Biochemist: The target is an ABM domain-containing protein from Cytophagales, or possibly one domain of it: MMALSSCTMVLNDKKPVDTTNEVYSVIWKYQIQPEYRGTFEKEYGSTGTWADLFQQSEYYRGSFLHKDENEPNTYVLIDTWVNKQTYEDFKKQNAQRYNELSKQFEYLYATEEKIGGYNWVK

The starting design is an 89-residue minibinder: MEWLVKLLLEDEDGNRHFVTFEAPAFNSSEVRIRTPVEIGGEELEVVAKILKDSDGDLSVDSASVSRRHPDGEVEMLPFTLLKSSVRLV

Predicted complex (target, then binder):
């Protein structure tokens, strides 16, 4: 007998997340002020402050910072997650810390552009 | 194409400052742009966060003001964004 869940009119956050074959990428493009390239690479790299924050989620899959081969101050960052929902949920649940870090690091770049979000096609 | 960004900023003393700058138009939903500005005779920096909604309408979501010291230290200043506009030019 399936009873209406009287203790949770809202969805239980225990919904299964299928992590087997999904990858969602958020891609950012940066123009970095030359004097801060070292700091930017440290903080935005795979072992930096952003990765430390995101690693609290079991659905985070890593950050991959790429330097443009032709433009020494241009970078592309690829943040990978199981799916879009896990990424968006993490940002909402950690909004204060996320926004604090974003403001803390904005001095590093001349521009930050969200290129978009992409689902992996096997 | 370029964006023309206009900001009305208020400092902690209540003085109001108009800031206008141009930037290359971005084809994305979220951009932060740092630009040098002169406010009250002092050269400062503004970072404007610009959003594009699903209809393609642009807005300034926030703007921060900072002072860059000669040693590279950046000091955030307590300005408030009162009004803003962004348009293609």

Where do they meet?

Structural biologist: The binder's third strand pairs with a target strand running from A110 to K114. Around it lie the target's W28, a helix carrying S102, K103, E106 and Y107, and loop residues Q33, E35, Y36 and Y109. All structures and effects on binding here are computed, not measured. Each candidate changes the binder and is compared with the reference, the best design so far.

Biochemist: The first candidate has V31N and R68K. Strand residue V31 rests against target E113, while R68 touches and hydrogen-bonds to target Y36. What happens?

Structural biologist: The pair is predicted to be harmless, though no gain, so the reference stays. N31 only grazes the target. K68 still touches Y36 and forms a salt bridge with target E35, which may offset the lost contacts.

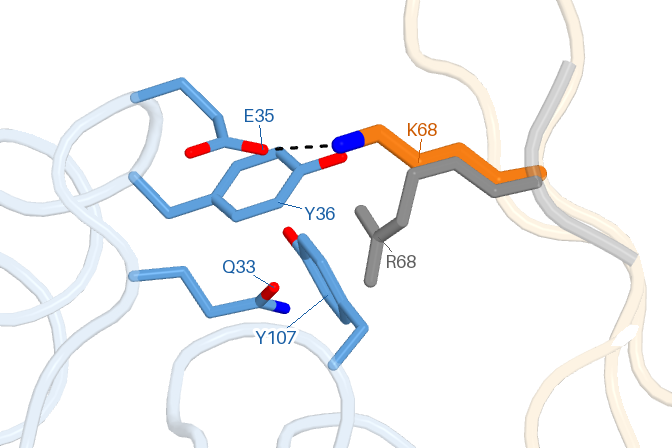
R68K near target Q33, E35, Y36 and Y107, with the old side chain gray, the new one orange and target residues blue. These views use one predicted model apiece and draw its polar contacts as dashes; the discussion ignores those that don't recur across predictions.

Biochemist: What about N27E with R32M? Loop residue N27 brushes target E113. R32, on the pairing strand, makes salt bridges to target E106 and E112, hydrogen-bonds to S102 and lies against Y109.

Structural biologist: Predicted affinity falls sharply, and no reliable complex emerges. Methionine cannot form salt bridges, and E27 adds negative charge near an acidic surface. Either could contribute.

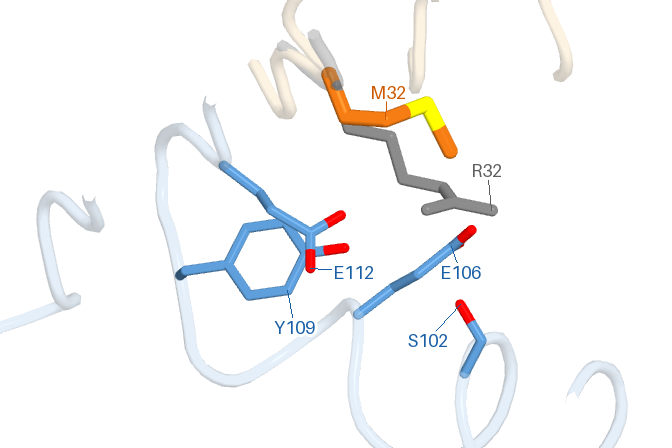
R32M beside target S102, E106, Y109 and E112.

Biochemist: And R32Y alone, replacing the arginine that spans those two target glutamates?

Structural biologist: That is predicted to be very harmful, leaving the binder's placement uncertain. Tyrosine can hydrogen-bond but has no positive charge, probably what this site needs.

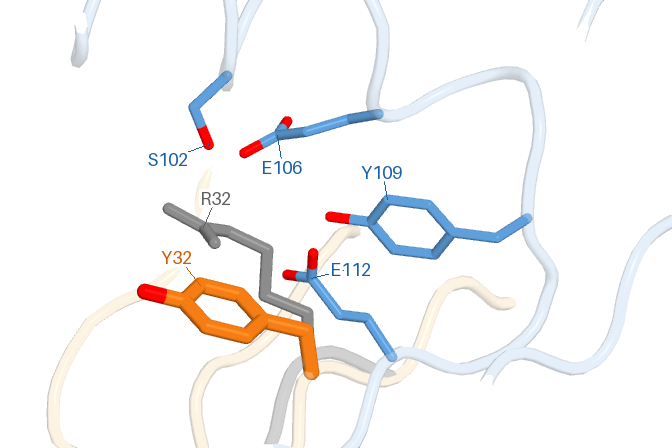
R32Y beside target S102, E106, Y109 and E112.

Biochemist: Further along that strand, R34 hydrogen-bonds to the backbone of target E106 and Y109 and touches Y107 and A110. How does R34E fare?

Structural biologist: Predicted affinity drops steeply, with no trustworthy binding arrangement. A carboxylate would probably be repelled by those backbone oxygens and by target E106.

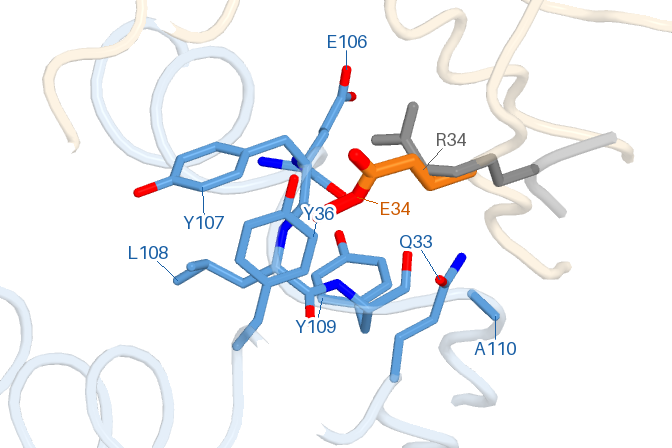
R34E among target residues including E106, Y107, Y109 and A110.

Biochemist: What does R32V do at the position linking target E106 and E112?

Structural biologist: It is predicted to be severely harmful, again without a dependable complex. Valine suits strands, but presumably lacks the reach and charge to engage the glutamates.

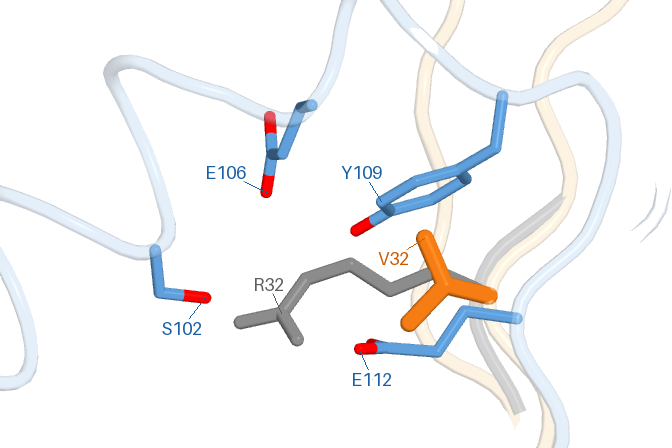
R32V beside target S102, E106, Y109 and E112.

Biochemist: Take E30F with R32F. E30 touches target W28 and pairs with the backbone of K114, while R32 supplies its salt bridges.

Structural biologist: Predicted affinity falls a long way, and the binder finds no convincing position. Losing the arginine is a plausible cause, but F30's share cannot be separated.

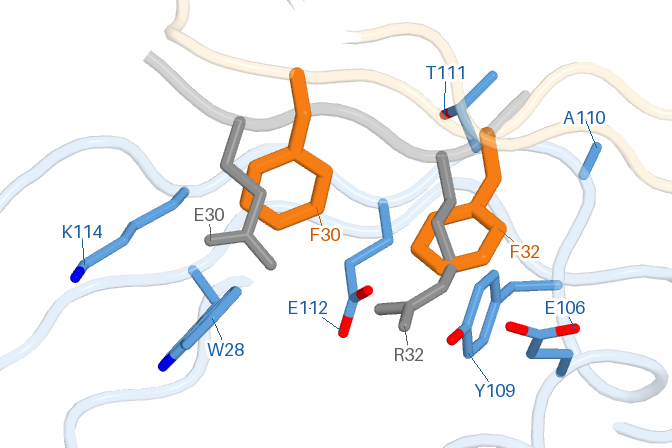
R32F and E30F near target W28, E106, Y109, E112 and K114.

Biochemist: How about E30L with V47F? E30 sits by target W28, and V47, on the binder's fourth strand, contacts target E106.

Structural biologist: The combination is predicted to be strongly harmful. L30 keeps the backbone pairing but leaves W28. F47 touches target E106 and Y109, while binder S64 loses its hydrogen bond to E106 and R34 loses contact with Y107. The ring may crowd this region.

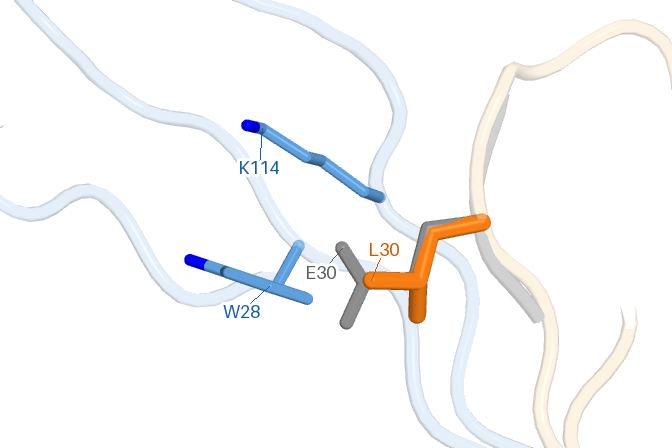
E30L beside target W28 and K114.

Biochemist: Loop residue S28 touches target E113 and hydrogen-bonds to it. What follows from S28D?

Structural biologist: Predicted affinity falls. D28 touches target E113, K114 and I115, but gives up the hydrogen bond and brings like charges together, which likely outweighs the wider contact.

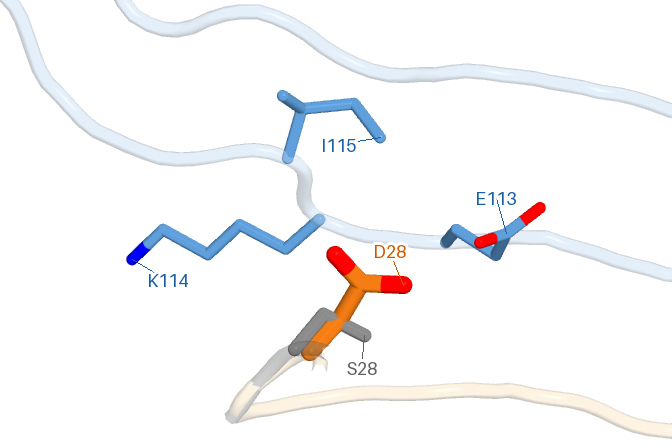
S28D near target E113, K114 and I115.

Biochemist: Consider E45V with S64P. Both are strand positions, E45 skimming target Q33 and S64 hydrogen-bonding to target E106.

Structural biologist: Predicted affinity holds about level, so neither is adopted. V45 makes no lasting contact, and P64 only brushes E106. Binder R34's hydrogen bonds to the backbone of target E106 and Y109 also go, as does binder G72's to Y36. The contacts don't explain why this costs so little.

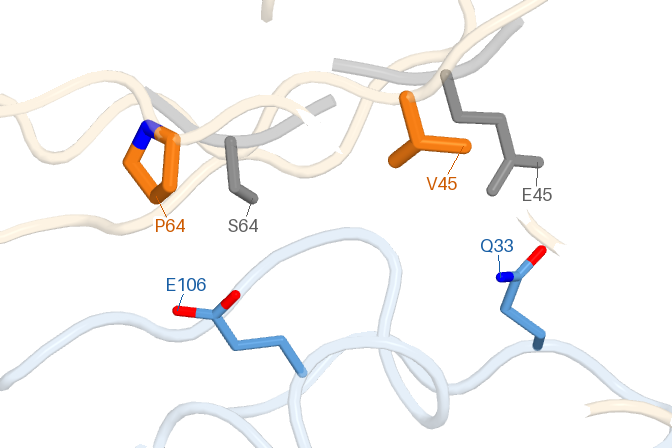
S64P and E45V with target Q33 and E106.

Biochemist: And V31I with M76Q? V31 lies against target E113, and M76, on the sixth strand, hardly reaches target E106.

Structural biologist: Together they are predicted to be very harmful. I31 adds contact with target T111, and Q76 stays peripheral. Binder F26 loses target T111 and E113, and G72 loses its bond to Y36. Isoleucine may displace F26, though neither change is isolated.

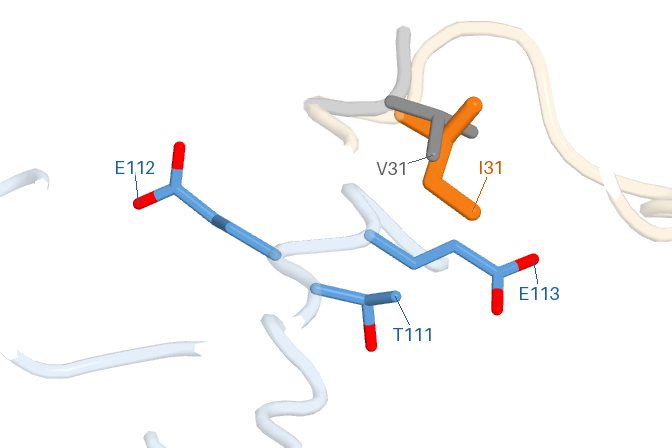
V31I beside target T111, E112 and E113.

Biochemist: What if R34, with its hydrogen bonds to the backbone of target E106 and Y109, undergoes R34W?

Structural biologist: That is predicted to be harmless, without displacing the reference. W34 loses those bonds but lies against target E106 and Y107 and keeps the strand pairing with A110. Nearby binder contacts shift too. Unlike glutamate, a broad neutral ring seems able to substitute packing for hydrogen bonding.

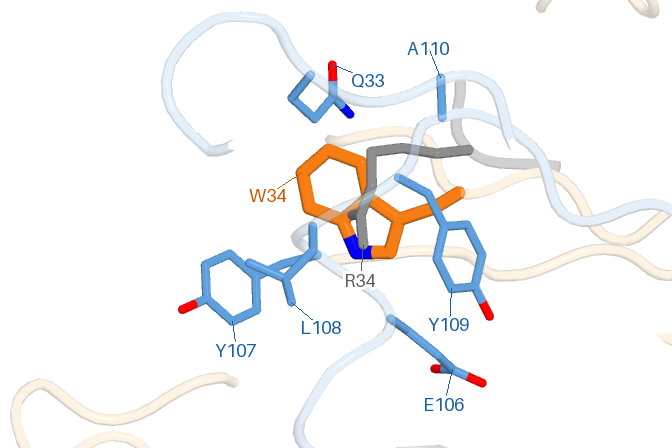
R34W among target residues including E106, Y107, Y109 and A110.

Biochemist: Now R32F comes with V74W. R32 bridges the target's glutamates, and strand residue V74 touches target Y107.

Structural biologist: Predicted affinity falls, though a complex still forms in the model. F32 keeps the backbone pairing and touches target Y109 and E112, and W74 still meets Y107. The missing salt bridges are the likeliest cost.

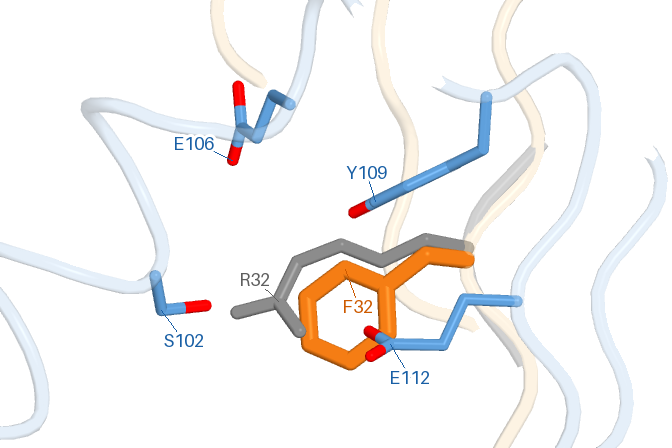
R32F beside target S102, E106, Y109 and E112.

Biochemist: What does S28F do in place of the serine bonded to target E113?

Structural biologist: It is predicted to be highly harmful. F28 spreads over target E113, K114 and I115 but cannot make the side-chain hydrogen bond. Aspartate lost it too, suggesting that a small donor suits this spot.

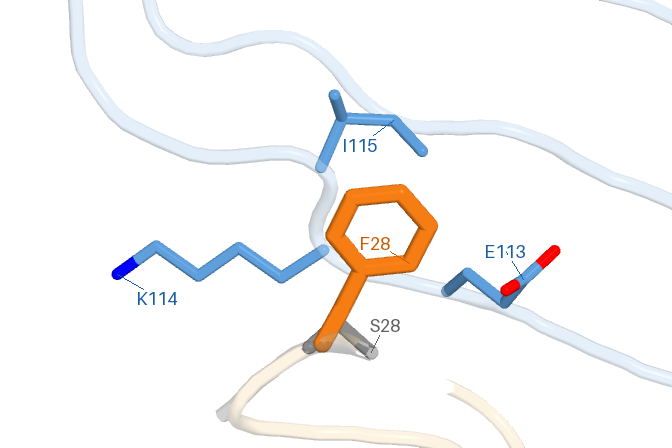
S28F near target E113, K114 and I115.

Biochemist: Suppose V31L accompanies R32A, altering both the contact with target E113 and the salt bridges to E106 and E112.

Structural biologist: Predicted affinity goes down. A32 retains backbone pairing and contact with target Y109, but no salt bridges, a probable cost. L31 reaches target T111, and binder F26 loses its contacts, as it did alongside I31. That hints at competition for space.

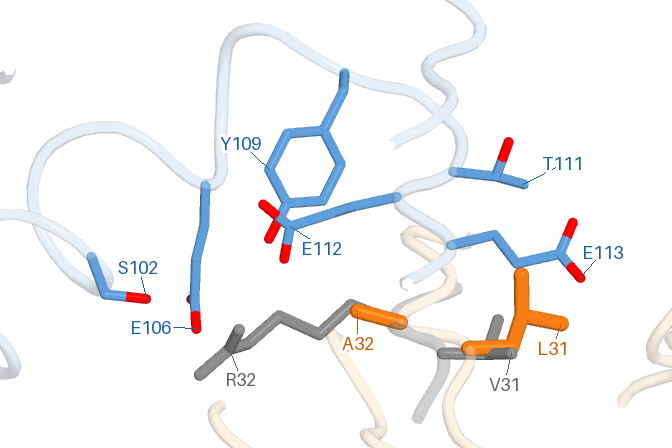
R32A and V31L near target E106, Y109, T111, E112 and E113.

Biochemist: And V47F by itself, where valine rests on target E106?

Structural biologist: Predicted affinity falls drastically, with no credible complex. So this change could account for the loss seen with E30L. There is probably too little room for the ring.

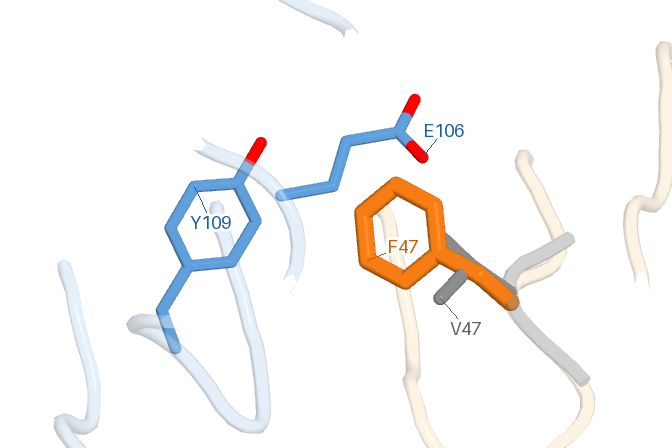
V47F beside target E106 and Y109.

Biochemist: What about N27P with S64T? N27 grazes target E113, and S64 hydrogen-bonds to target E106.

Structural biologist: The pair is predicted to be helpful and becomes the reference. The contacts are essentially unchanged, so they don't explain the gain. Proline might stiffen the loop and threonine might stabilize the strand, but neither can be credited alone.

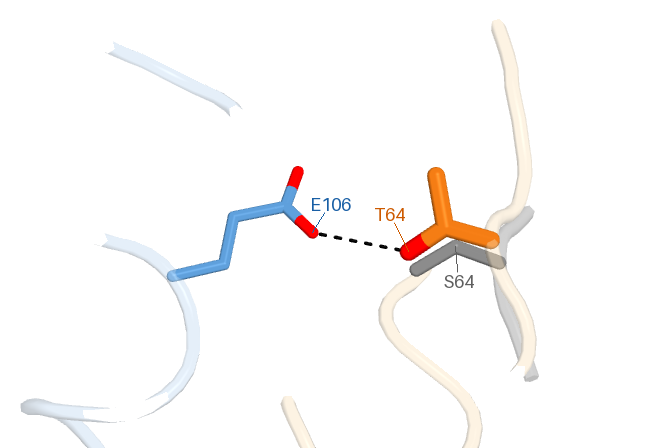
S64T beside target E106.

Biochemist: On that reference, how does G72M fare? This sixth-strand glycine hydrogen-bonds to target Y36 through its backbone.

Structural biologist: Predicted affinity rises, and M72 joins P27 and T64 in the reference. It keeps the bond and adds packing against target E35 and Y36. Its flexible, nonpolar side chain likely covers surface that glycine left bare.

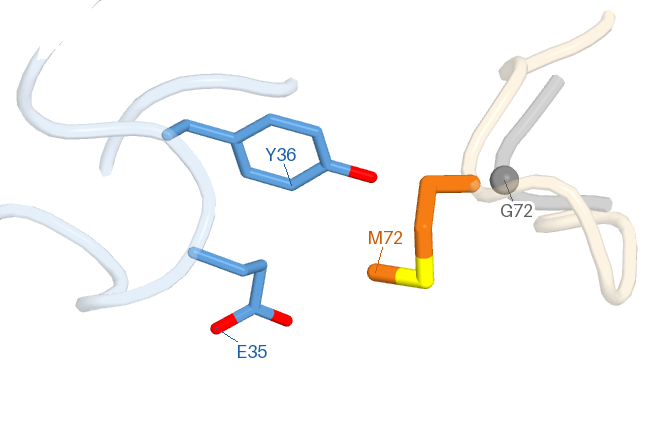
G72M beside target E35 and Y36.

Biochemist: Take F26W with V74L. Loop residue F26 covers target T111 and E113, and V74 meets target Y107.

Structural biologist: This candidate is predicted to be harmful. Both new residues keep their partners, but binder R34 loses target Y107, M72 stops packing against Y36, and E30 approaches the like-charged target E112. The larger side chains may nudge the binder out of position.

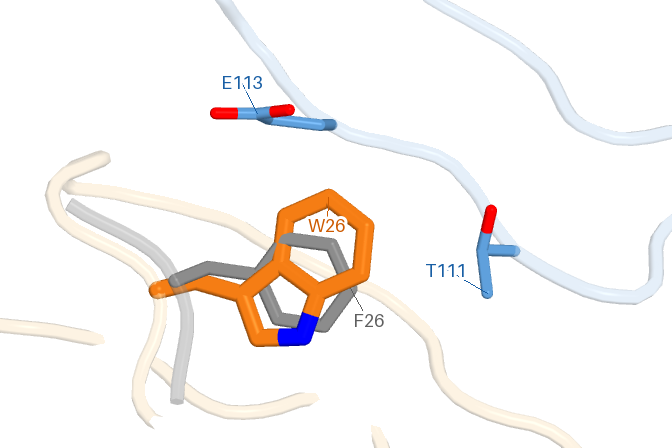
F26W beside target T111 and E113.

Biochemist: And R68K with M76L? In the current reference, R68 forms a salt bridge with target E35, and M76 brushes target K103 and E106.

Structural biologist: Predicted affinity is about unchanged, and the reference stands. K68 keeps the salt bridge and touches target Y36, while L76 settles against K103. Preserving charge at one position and nonpolar character at the other probably explains the small effect.

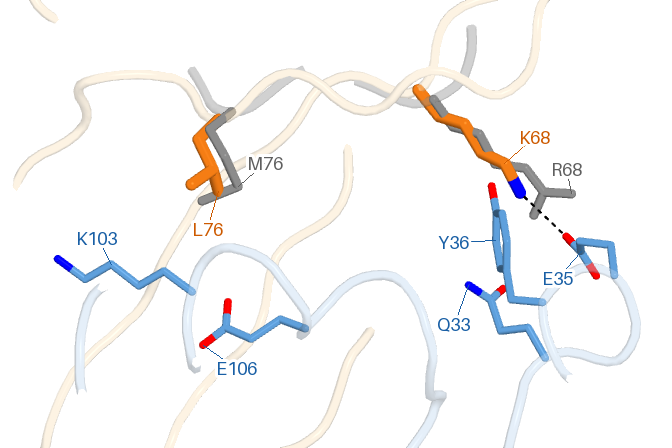
R68K and M76L near target Q33, E35, Y36, K103 and E106.

Biochemist: Which design is best overall?

Structural biologist: The one carrying N27P, S64T and G72M. Its predicted affinity is far above the start's, and its interface is modelled with confidence. Its sequence is: MEWLVKLLLEDEDGNRHFVTFEAPAFPSSEVRIRTPVEIGGEELEVVAKILKDSDGDLSVDSATVSRRHPDMEVEMLPFTLLKSSVRLV

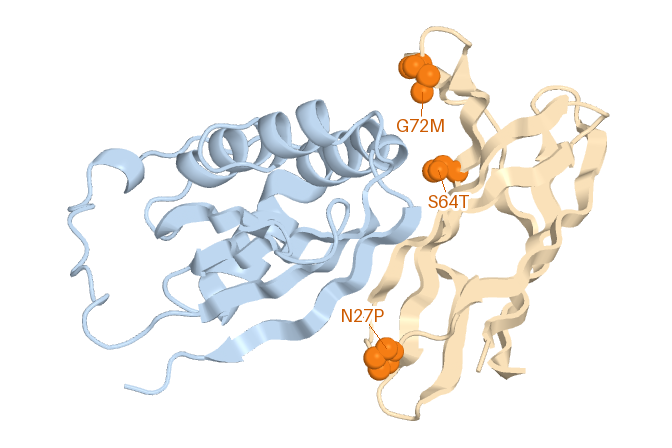
The whole final complex, with the target pale blue, the binder pale orange and side chains that differ from the start as orange spheres.

Biochemist: So what does this target want from a binder?

Structural biologist: The predictions favor a strand that pairs through binder positions 30, 32 and 34 with target K114, E112 and A110. They favor arginine at 32, bridging target E106 and E112, since every candidate lacking it fares worse. Position 34 accepts arginine or tryptophan. Around that core, they favor serine at 28 for target E113, compact valine at 47, and methionine at 72 against target E35 and Y36. Proline at 27 and threonine at 64 are favored as a pair, and either arginine or lysine appears to serve at 68.

They disfavor acidic residues at 28 and 34 and phenylalanine at 28 and 47. Larger nonpolar residues at 26, 31 and 74 also look unfavorable, though that evidence comes only from combined changes.